User: The target is a DNA-binding MarR family transcriptional regulator from Nonomuraea.

Target sequence: MAPDNNSPANVSSTYDSVDTHLARWRGKAPYDERVEAIITRMQLLVKHVRQAKEAALAEVGIQDFEFETLHRLVSRSSRQATPSELASELMISPAGMTGRIDTLEKAGLVRRVRSEEDRRRVDVELTDKGHELWAAAMAVRATAEAEMLRALAPEERETLDELLKRMLISVESRA

Starting minibinder: KKLTKEQLLKVFVRVFKRAQRQARRSAKDGNKKEAETFKAAAAYMLAIAKDYAKRNGLDLEKVLSE

Modelled complex:
């Protein structure tokens, strides 16, 4: 019985969508295929990382803005911040931050408290529920990240990290 | 979006089981550091689930068996 030459289900595991992209454009424009392959793969991987993070947060039942706000509060020893500090760190408007704090408070993830040092100042404080949901989100996110890197041996992960760090240092030095 | 107390306990247990599975997978892959990290994450999530169930009068053993 002769082999079937038209078997698209037998595509090698060494092929990805960027290989297809490069083949479509070969010879049609002056560009460095290695550079294009690297940059395009980075862009696609970032998209997949973002999608995996969103799926992980959905599994825990919180949205990205909820997680990011809780994350900033956890990083502080007091687990408190003013709305102005949060808005600045999250790079959103004061009005936008007020709406997010309202949503988080209704969900029981934060609460508004008066500052001990200045009773006129209102701080945002992480609740036990907020901390527990943050911890659950961190664990799910970590499993998703480990799964994405599973194709790489530990040594290969170290090398990739070194290369990415070198690139990032170069980029940040020009900013 | 409003999770009941029972639903939130199920979330904590689900996250515990996911971390536990990842720890086993990491160990099978020979990644000892990763396996230890996820074992610690699983233990932490189980502690959260236990405390949450106790505080809210919920049956943790029932949820773990599901």
């Amino acid at each position: 019985m002769a082999p079937d030459n038209n078997s698209p289900a037998n595509v090698s595991s060494t092929y990805d969508s960027v290989d297809t992209h490069l083949a479509r454009w070969r010879g049609k424009a002056p560009y460095d295929e290695r550079v294009e392959a690297i940059i395009t793969r980075m862009q696609l991987l970032v998209k997949h990382v973002r999608q995996a993070k969103e799926a992980a947060l959905a599994e825990v039942g919180i949205q990205d803005f909820e997680f990011e706000t809780l994350h900033r509060l956890v990083s502080r020893s007091s687990r408190q911040a003013t709305p102005s500090e949060l808005a600045s760190e999250l790079m959103i408007s004061p009005a936008g931050m007020t709406g997010r704090i309202d949503t988080l408070e209704k969900a029981g993830l934060v609460r508004r408290v008066r500052s001990e040092e200045d009773r006129r100042r209102v701080d945002v404080e992480l609740t036990d529920k907020g901390h527990e949901l943050w911890a659950a989100a961190m664990a799910v996110r970590a499993t998703a990240e480990a799964e994405m890197l599973r194709a790489l041996a530990p040594e290969e992960r170290e090398t990739l990290d070194e290369l990415l760090k070198r690139m990032l240092i170069s980029v940040e030095s020009r900013a | 979006k409003k999770l009941t107390k029972e639903q939130l306990l199920k979330v904590f247990v689900r996250v515990f089981k996911r971390a536990q599975r990842q720890a086993r997978r990491s160990a099978k892959d020979g990644n000892k550091k990763e396996a230890e990290t996820f074992k610690a994450a699983a233990a932490y999530m189980l502690a959260i689930a236990k405390d949450y169930a106790k505080r809210n009068g919920l049956d943790l053993e029932k949820v773990l068996s599901e």

Model: All structures and binding changes here are computational predictions, not measurements.

User: The first trial is L3K. The binder's Leu3, in a loop, only grazes target Val60. What happens?

Model: The design ranks about the same, so the swap is not kept. Lys3 brushes target Glu59, Val60 and Gly61, apparently too lightly to matter.

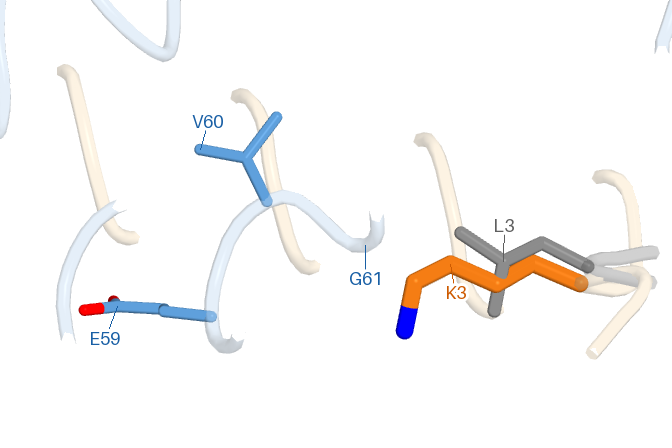
L3K beside target Glu59, Val60 and Gly61, with the old side chain gray, the new one orange and target residues blue. In every panel, a dashed line is a polar contact in that particular model; the discussion ignores those that don't recur across predictions.

User: What about N31Y/I48K? Binder loop residue Asn31 skims target Pro154 and Arg157, while Ile48 in the binder's second helix rests against target Glu132.

Model: It ranks far worse, and no reliable bound arrangement emerges. Lysine might seem a good partner for glutamate, but there are no contacts to show which swap does the damage.

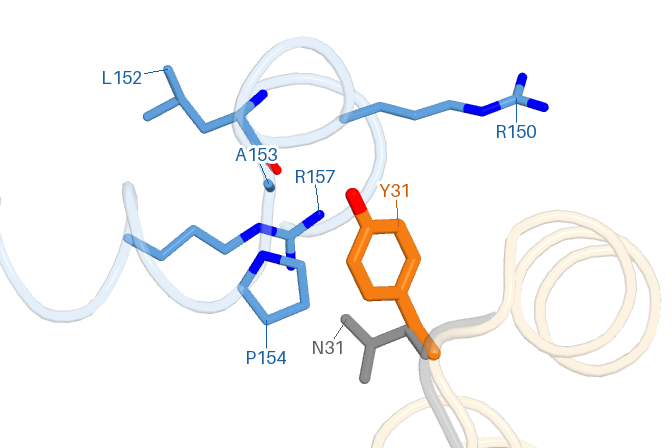
N31Y overlaid on the earlier design's pose, near target Arg150, Pro154 and Arg157.

User: And F12L/F38L? Phe12 in the binder's first helix lies against target Glu132 and Ala136, and Phe38 in its second covers target Ala142, Thr143 and Ala146.

Model: This pair is predicted to bind far worse, with no dependable placement on the target. Leucines may be too small to cover these alanine-rich surfaces, though neither swap is tested alone.

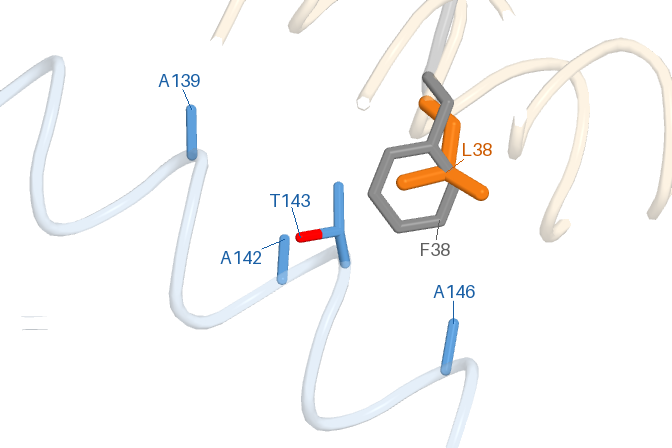
F38L with target Ala139, Ala142, Thr143 and Ala146.

User: How does K2R fare? The binder's Lys2 sits in a loop without any lasting target contact.

Model: It ranks better and becomes the best design so far. Arg2 forms a salt bridge with target Glu66, hydrogen-bonds to the backbone of target Gly61 and leans on target Ala107. Its broad guanidinium group probably reaches partners that lysine cannot hold. Elsewhere, binder Phe12 gains target Leu133, while binder Val15 loses target Ala136.

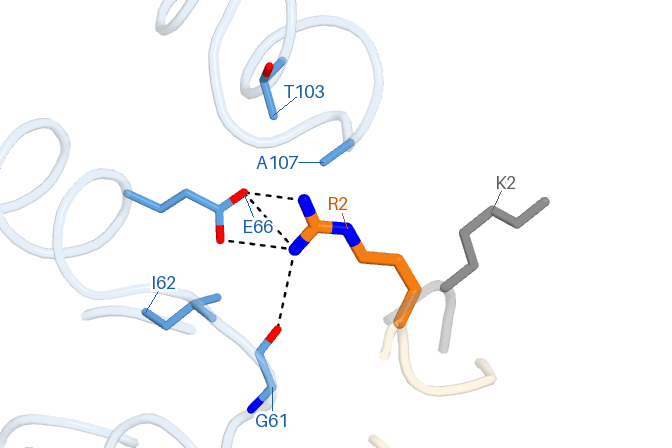
K2R with target Gly61, Glu66 and Ala107.

User: With Arg2 carried forward, what does E34N do? Glu34, in the binder's second helix, forms a salt bridge with target Arg157.

Model: The swap is expected to reduce affinity sharply, and the complex cannot be modelled with confidence. Asparagine is shorter and neutral, so losing the charge pair is the likely cause.

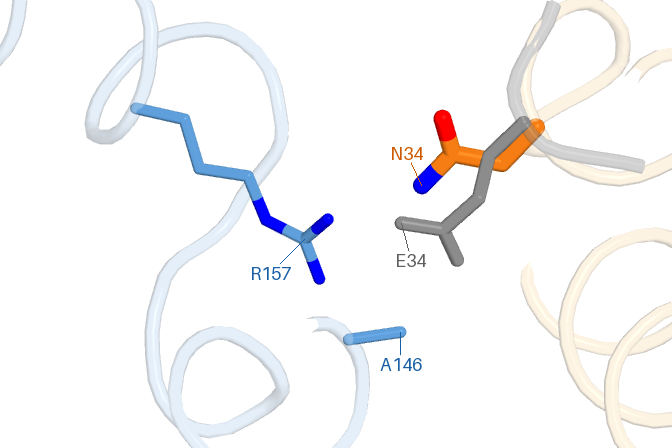
E34N overlaid on the earlier design's pose, near target Ala146 and Arg157.

User: R18Y/E34S changes that same partner of target Arg157, plus Arg18 in the binder's first helix, which pairs with target Glu59 and touches target Thr143. What follows?

Model: The variant ranks far worse and has no trustworthy bound structure. Both swaps remove a charge used in a salt bridge, so either could be responsible.

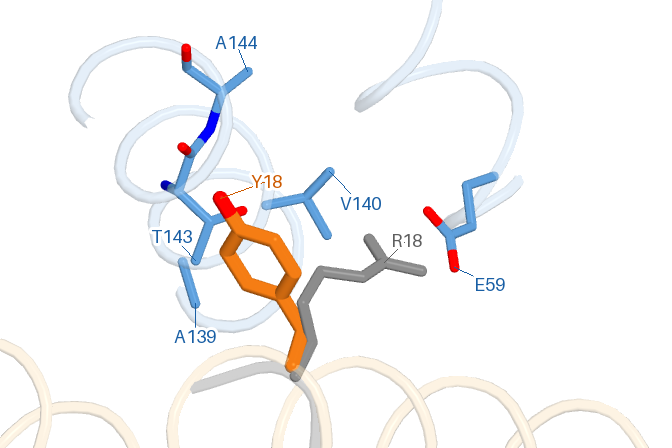
R18Y overlaid on the earlier design's pose, near target Glu59, Val140 and Thr143.

User: What about Y52A? Tyr52, in the binder's second helix, only just reaches target Glu132.

Model: Predicted binding is essentially unchanged, and Tyr52 stays. Ala52 makes no persistent contact, and binder Asp51 no longer sits near the like charge of target Glu132. The ring seems to contribute little.

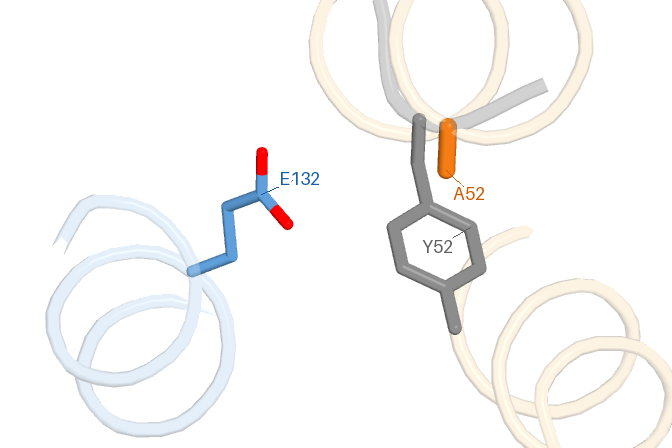
Y52A with target Glu132.

User: And E34Y, again replacing the binder glutamate that pairs with target Arg157?

Model: It is predicted to bind far worse, leaving the binder's position uncertain. A large neutral residue serves no better than a small one, which suggests that the negative charge matters.

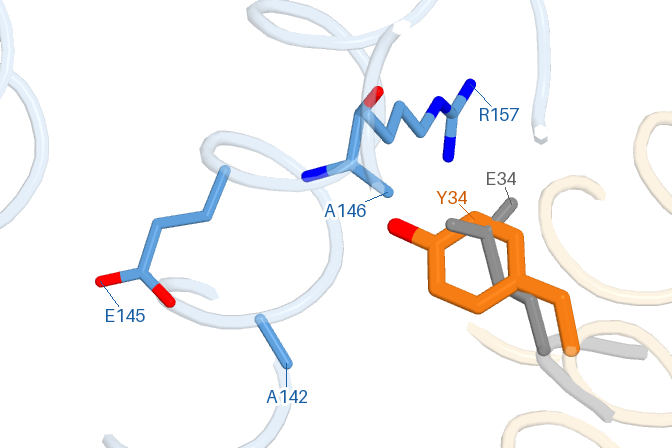
E34Y overlaid on the earlier design's pose, near target Ala142, Glu145, Ala146 and Arg157.

User: How about L3K/K5N? Binder Leu3 now brushes target Glu59 and Val60, and Lys5, in the binder's first helix, has no regular partner.

Model: This ranks better, and both swaps join Arg2 in the best design so far. Lys3 hydrogen-bonds to the backbone of target Glu59 and lies against target Val60. Binder Asn5 stays unengaged, and Arg2 loses its bond to target Gly61. The Lys3 contacts may help, but L3K alone makes no difference in the starting design, so the gain may depend on Asn5 or Arg2.

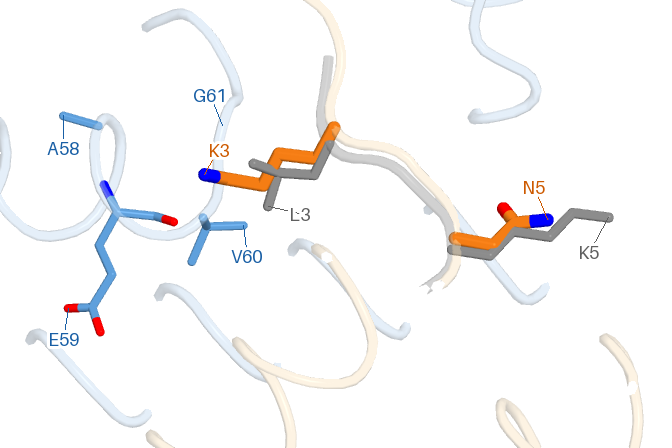
L3K/K5N with target Ala58, Glu59, Val60 and Gly61.

User: From there, what does V15I/Y52F do? Val15 in the binder's first helix meets target Val140, and binder Tyr52 grazes target Lys129 and Glu132.

Model: The pair is expected to reduce affinity. Ile15 touches target Ala136 and Val140, Phe52 settles against target Glu132, and binder Glu34 gains a salt bridge with target Arg150. However, binder Lys3 loses its hydrogen bond, and binder Val11 and Tyr44 lose their packing against target Val60 and His131, respectively. Those losses may outweigh the gains.

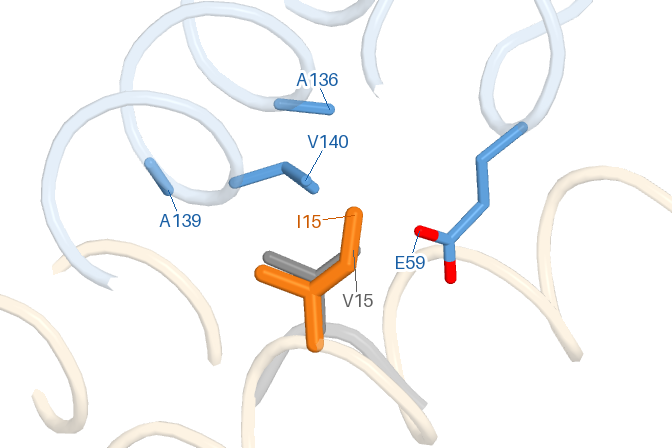
V15I with target Glu59, Ala136, Ala139 and Val140.

User: What about Y52F alone, given that tyrosine's faint contact with target Lys129 and Glu132?

Model: It ranks about level and is not kept. Phe52 rests on target Glu132, and binder Asp51 is no longer near that like charge. Binder Lys3 loses its hydrogen bond and binder Tyr44 leaves target Ala135, with no evident net cost. That casts suspicion on V15I in the previous trial.

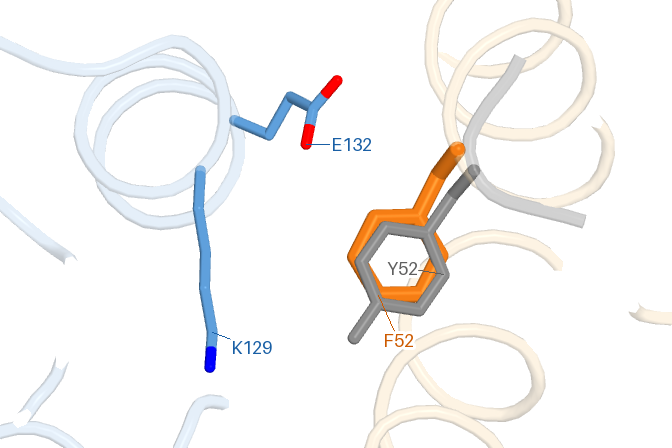
Y52F with target Lys129 and Glu132.

User: And R18W/Y52R? Binder Arg18 engages target Glu59 and Thr143, while binder Tyr52 skims target Lys129 and Glu132.

Model: A large drop in affinity is predicted. Trp18 lies against target Val140 and Thr143 but cannot replace the salt bridge, and binder Arg14 stops packing against target Glu59. Arg52 pairs with target Glu132, yet also approaches the positive target Lys129. The lost bridge, the new repulsion or both could explain it.

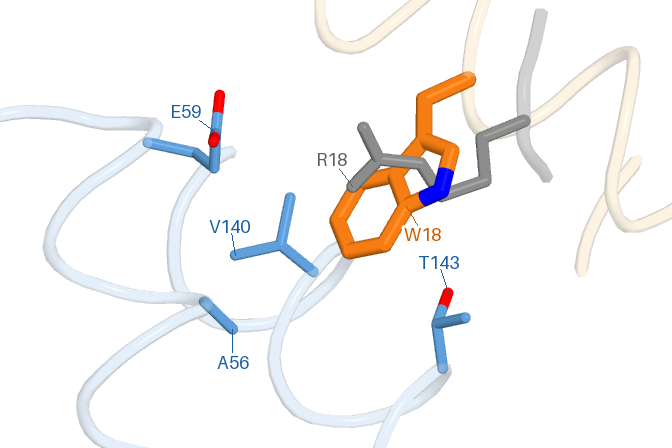
R18W with target Ala56, Glu59, Val140 and Thr143.

User: What does V15F do where the binder's valine meets target Val140?

Model: It ranks far worse, and no convincing complex is predicted. The ring probably needs more room than the facing helices allow.

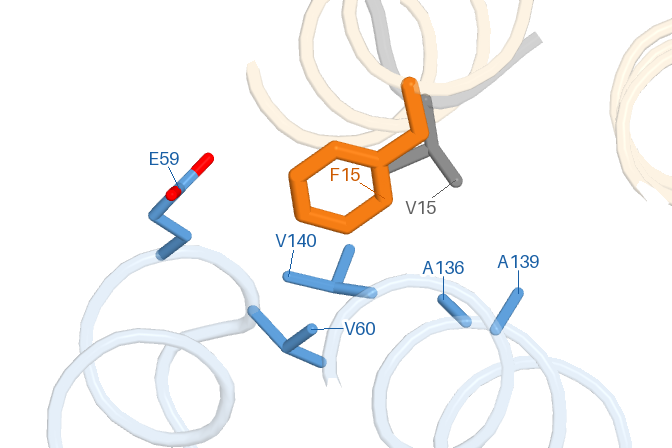
V15F with target Val60, Ala136, Ala139 and Val140.

User: How does R2N/R18Q fare? Binder Arg2 contacts target Glu66 and Ala107, and binder Arg18 contacts target Glu59 and Thr143.

Model: It is predicted to bind far worse. Both salt bridges vanish: Asn2 only brushes target Lys106 and Ala107, and Gln18 retains just target Thr143. Binder Lys3 also lets go, and binder Leu8 shifts from target Leu133 to Lys129. Binder Arg14 gains a backbone hydrogen bond to target Glu59 and binder Val15 regains target Ala136, but these apparently cannot replace the charge pairs.

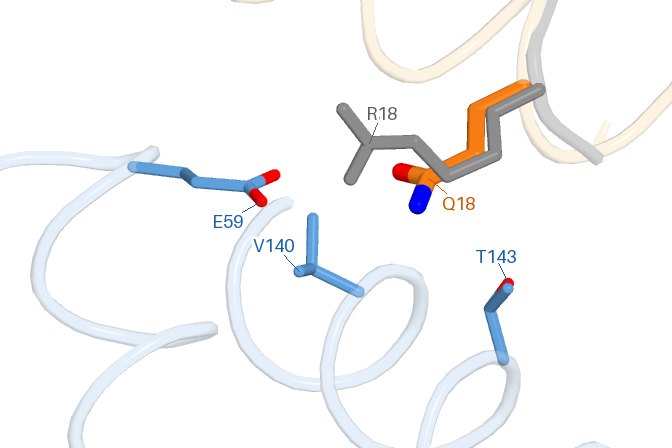
R18Q with target Glu59, Val140 and Thr143.

User: And V15I alone, at the binder's contact with target Val140?

Model: It ranks worse. Ile15 adds target Ala136, but binder Val11 and Tyr44 again lose their packing against target Val60 and His131. Binder Asp51 also moves off target Glu132. Even one extra carbon may wedge the surfaces apart, consistent with the larger penalty for phenylalanine.

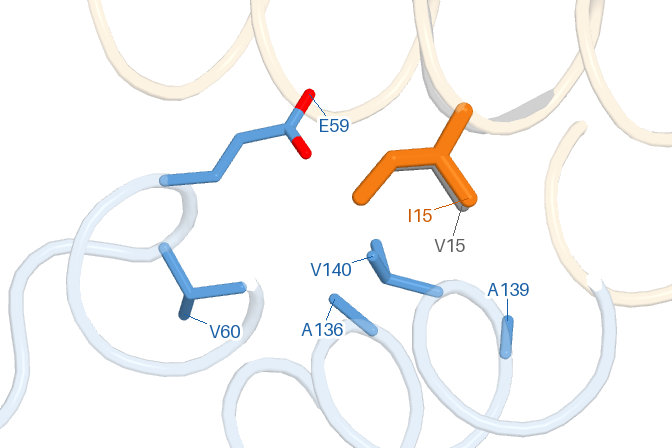
V15I with target Val60, Ala136, Ala139 and Val140.

User: What about K1I/L8S? The binder's Lys1, in the loop, has no stable target contact, while Leu8 in its first helix sits against target Leu133.

Model: The pair is expected to reduce affinity greatly. Neither new residue holds on to the target. Losing the hydrophobic contact between leucines is a plausible cause, although K1I could contribute.

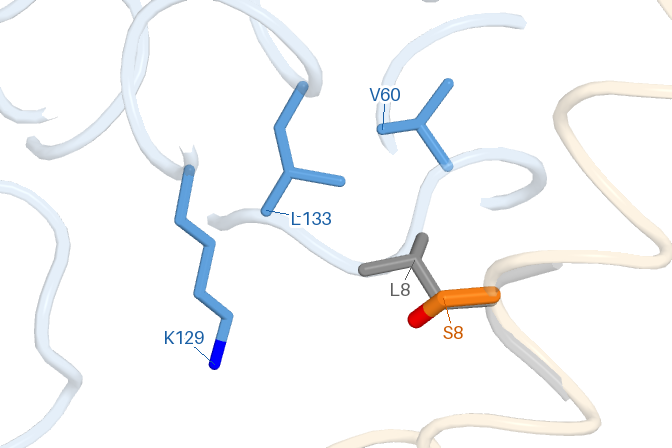
L8S with target Val60, Lys129 and Leu133.

User: And V15W/R18V? Binder Val15 touches target Val140, and binder Arg18 meets target Glu59 and Thr143.

Model: This ranks far worse, without a credible bound arrangement. Crowding at binder position 15 and loss of charge at 18 both fit earlier trials, but their effects cannot be separated.

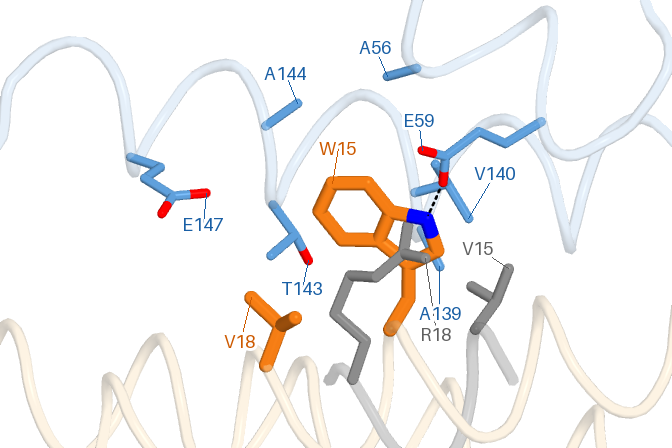
V15W/R18V with target Glu59, Ala139, Val140 and Thr143.

User: Which design is best overall?

Model: The one carrying K2R/L3K/K5N, which ranks far better than the start and has a confidently predicted interface.

Its sequence: KRKTNEQLLKVFVRVFKRAQRQARRSAKDGNKKEAETFKAAAAYMLAIAKDYAKRNGLDLEKVLSE

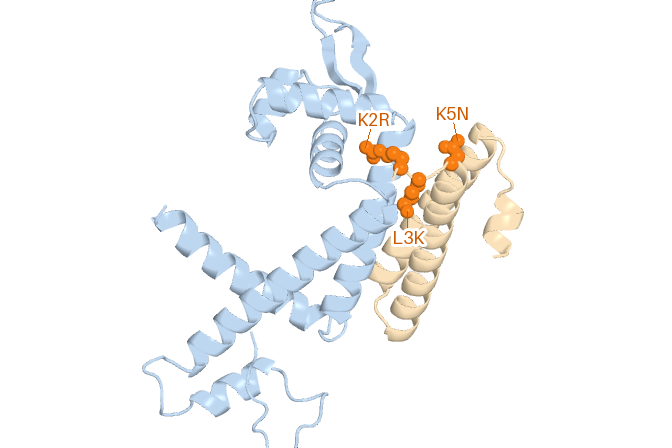
The final complex, with the target pale blue, the binder pale orange and the K2R/L3K/K5N side chains as orange spheres.

User: What does this target want from a binder?

Model: The predictions favor complementary charges around a snug hydrophobic center. Binder Arg2, Arg18 and Glu34 pair with target Glu66, Glu59 and Arg157, respectively. Single swaps support Arg2 and Glu34, while the case for Arg18 rests on combined swaps. Binder Lys3, reaching the backbone of target Glu59, is favored alongside Arg2 and Asn5.

In the center, the predictions favor a small binder Val15 against target Val140. Combined swaps also suggest keeping large hydrophobic residues on the binder: Leu8 against target Leu133, Phe12 over target Glu132, Leu133 and Ala136, and Phe38 over target Ala142, Thr143 and Ala146. Binder position 52 tolerates alanine or phenylalanine.

The changes to avoid in the binder, on these predictions, are enlarging Val15, neutralizing the charges at 2, 18 and 34, and shrinking the hydrophobic residues at 8, 12 and 38.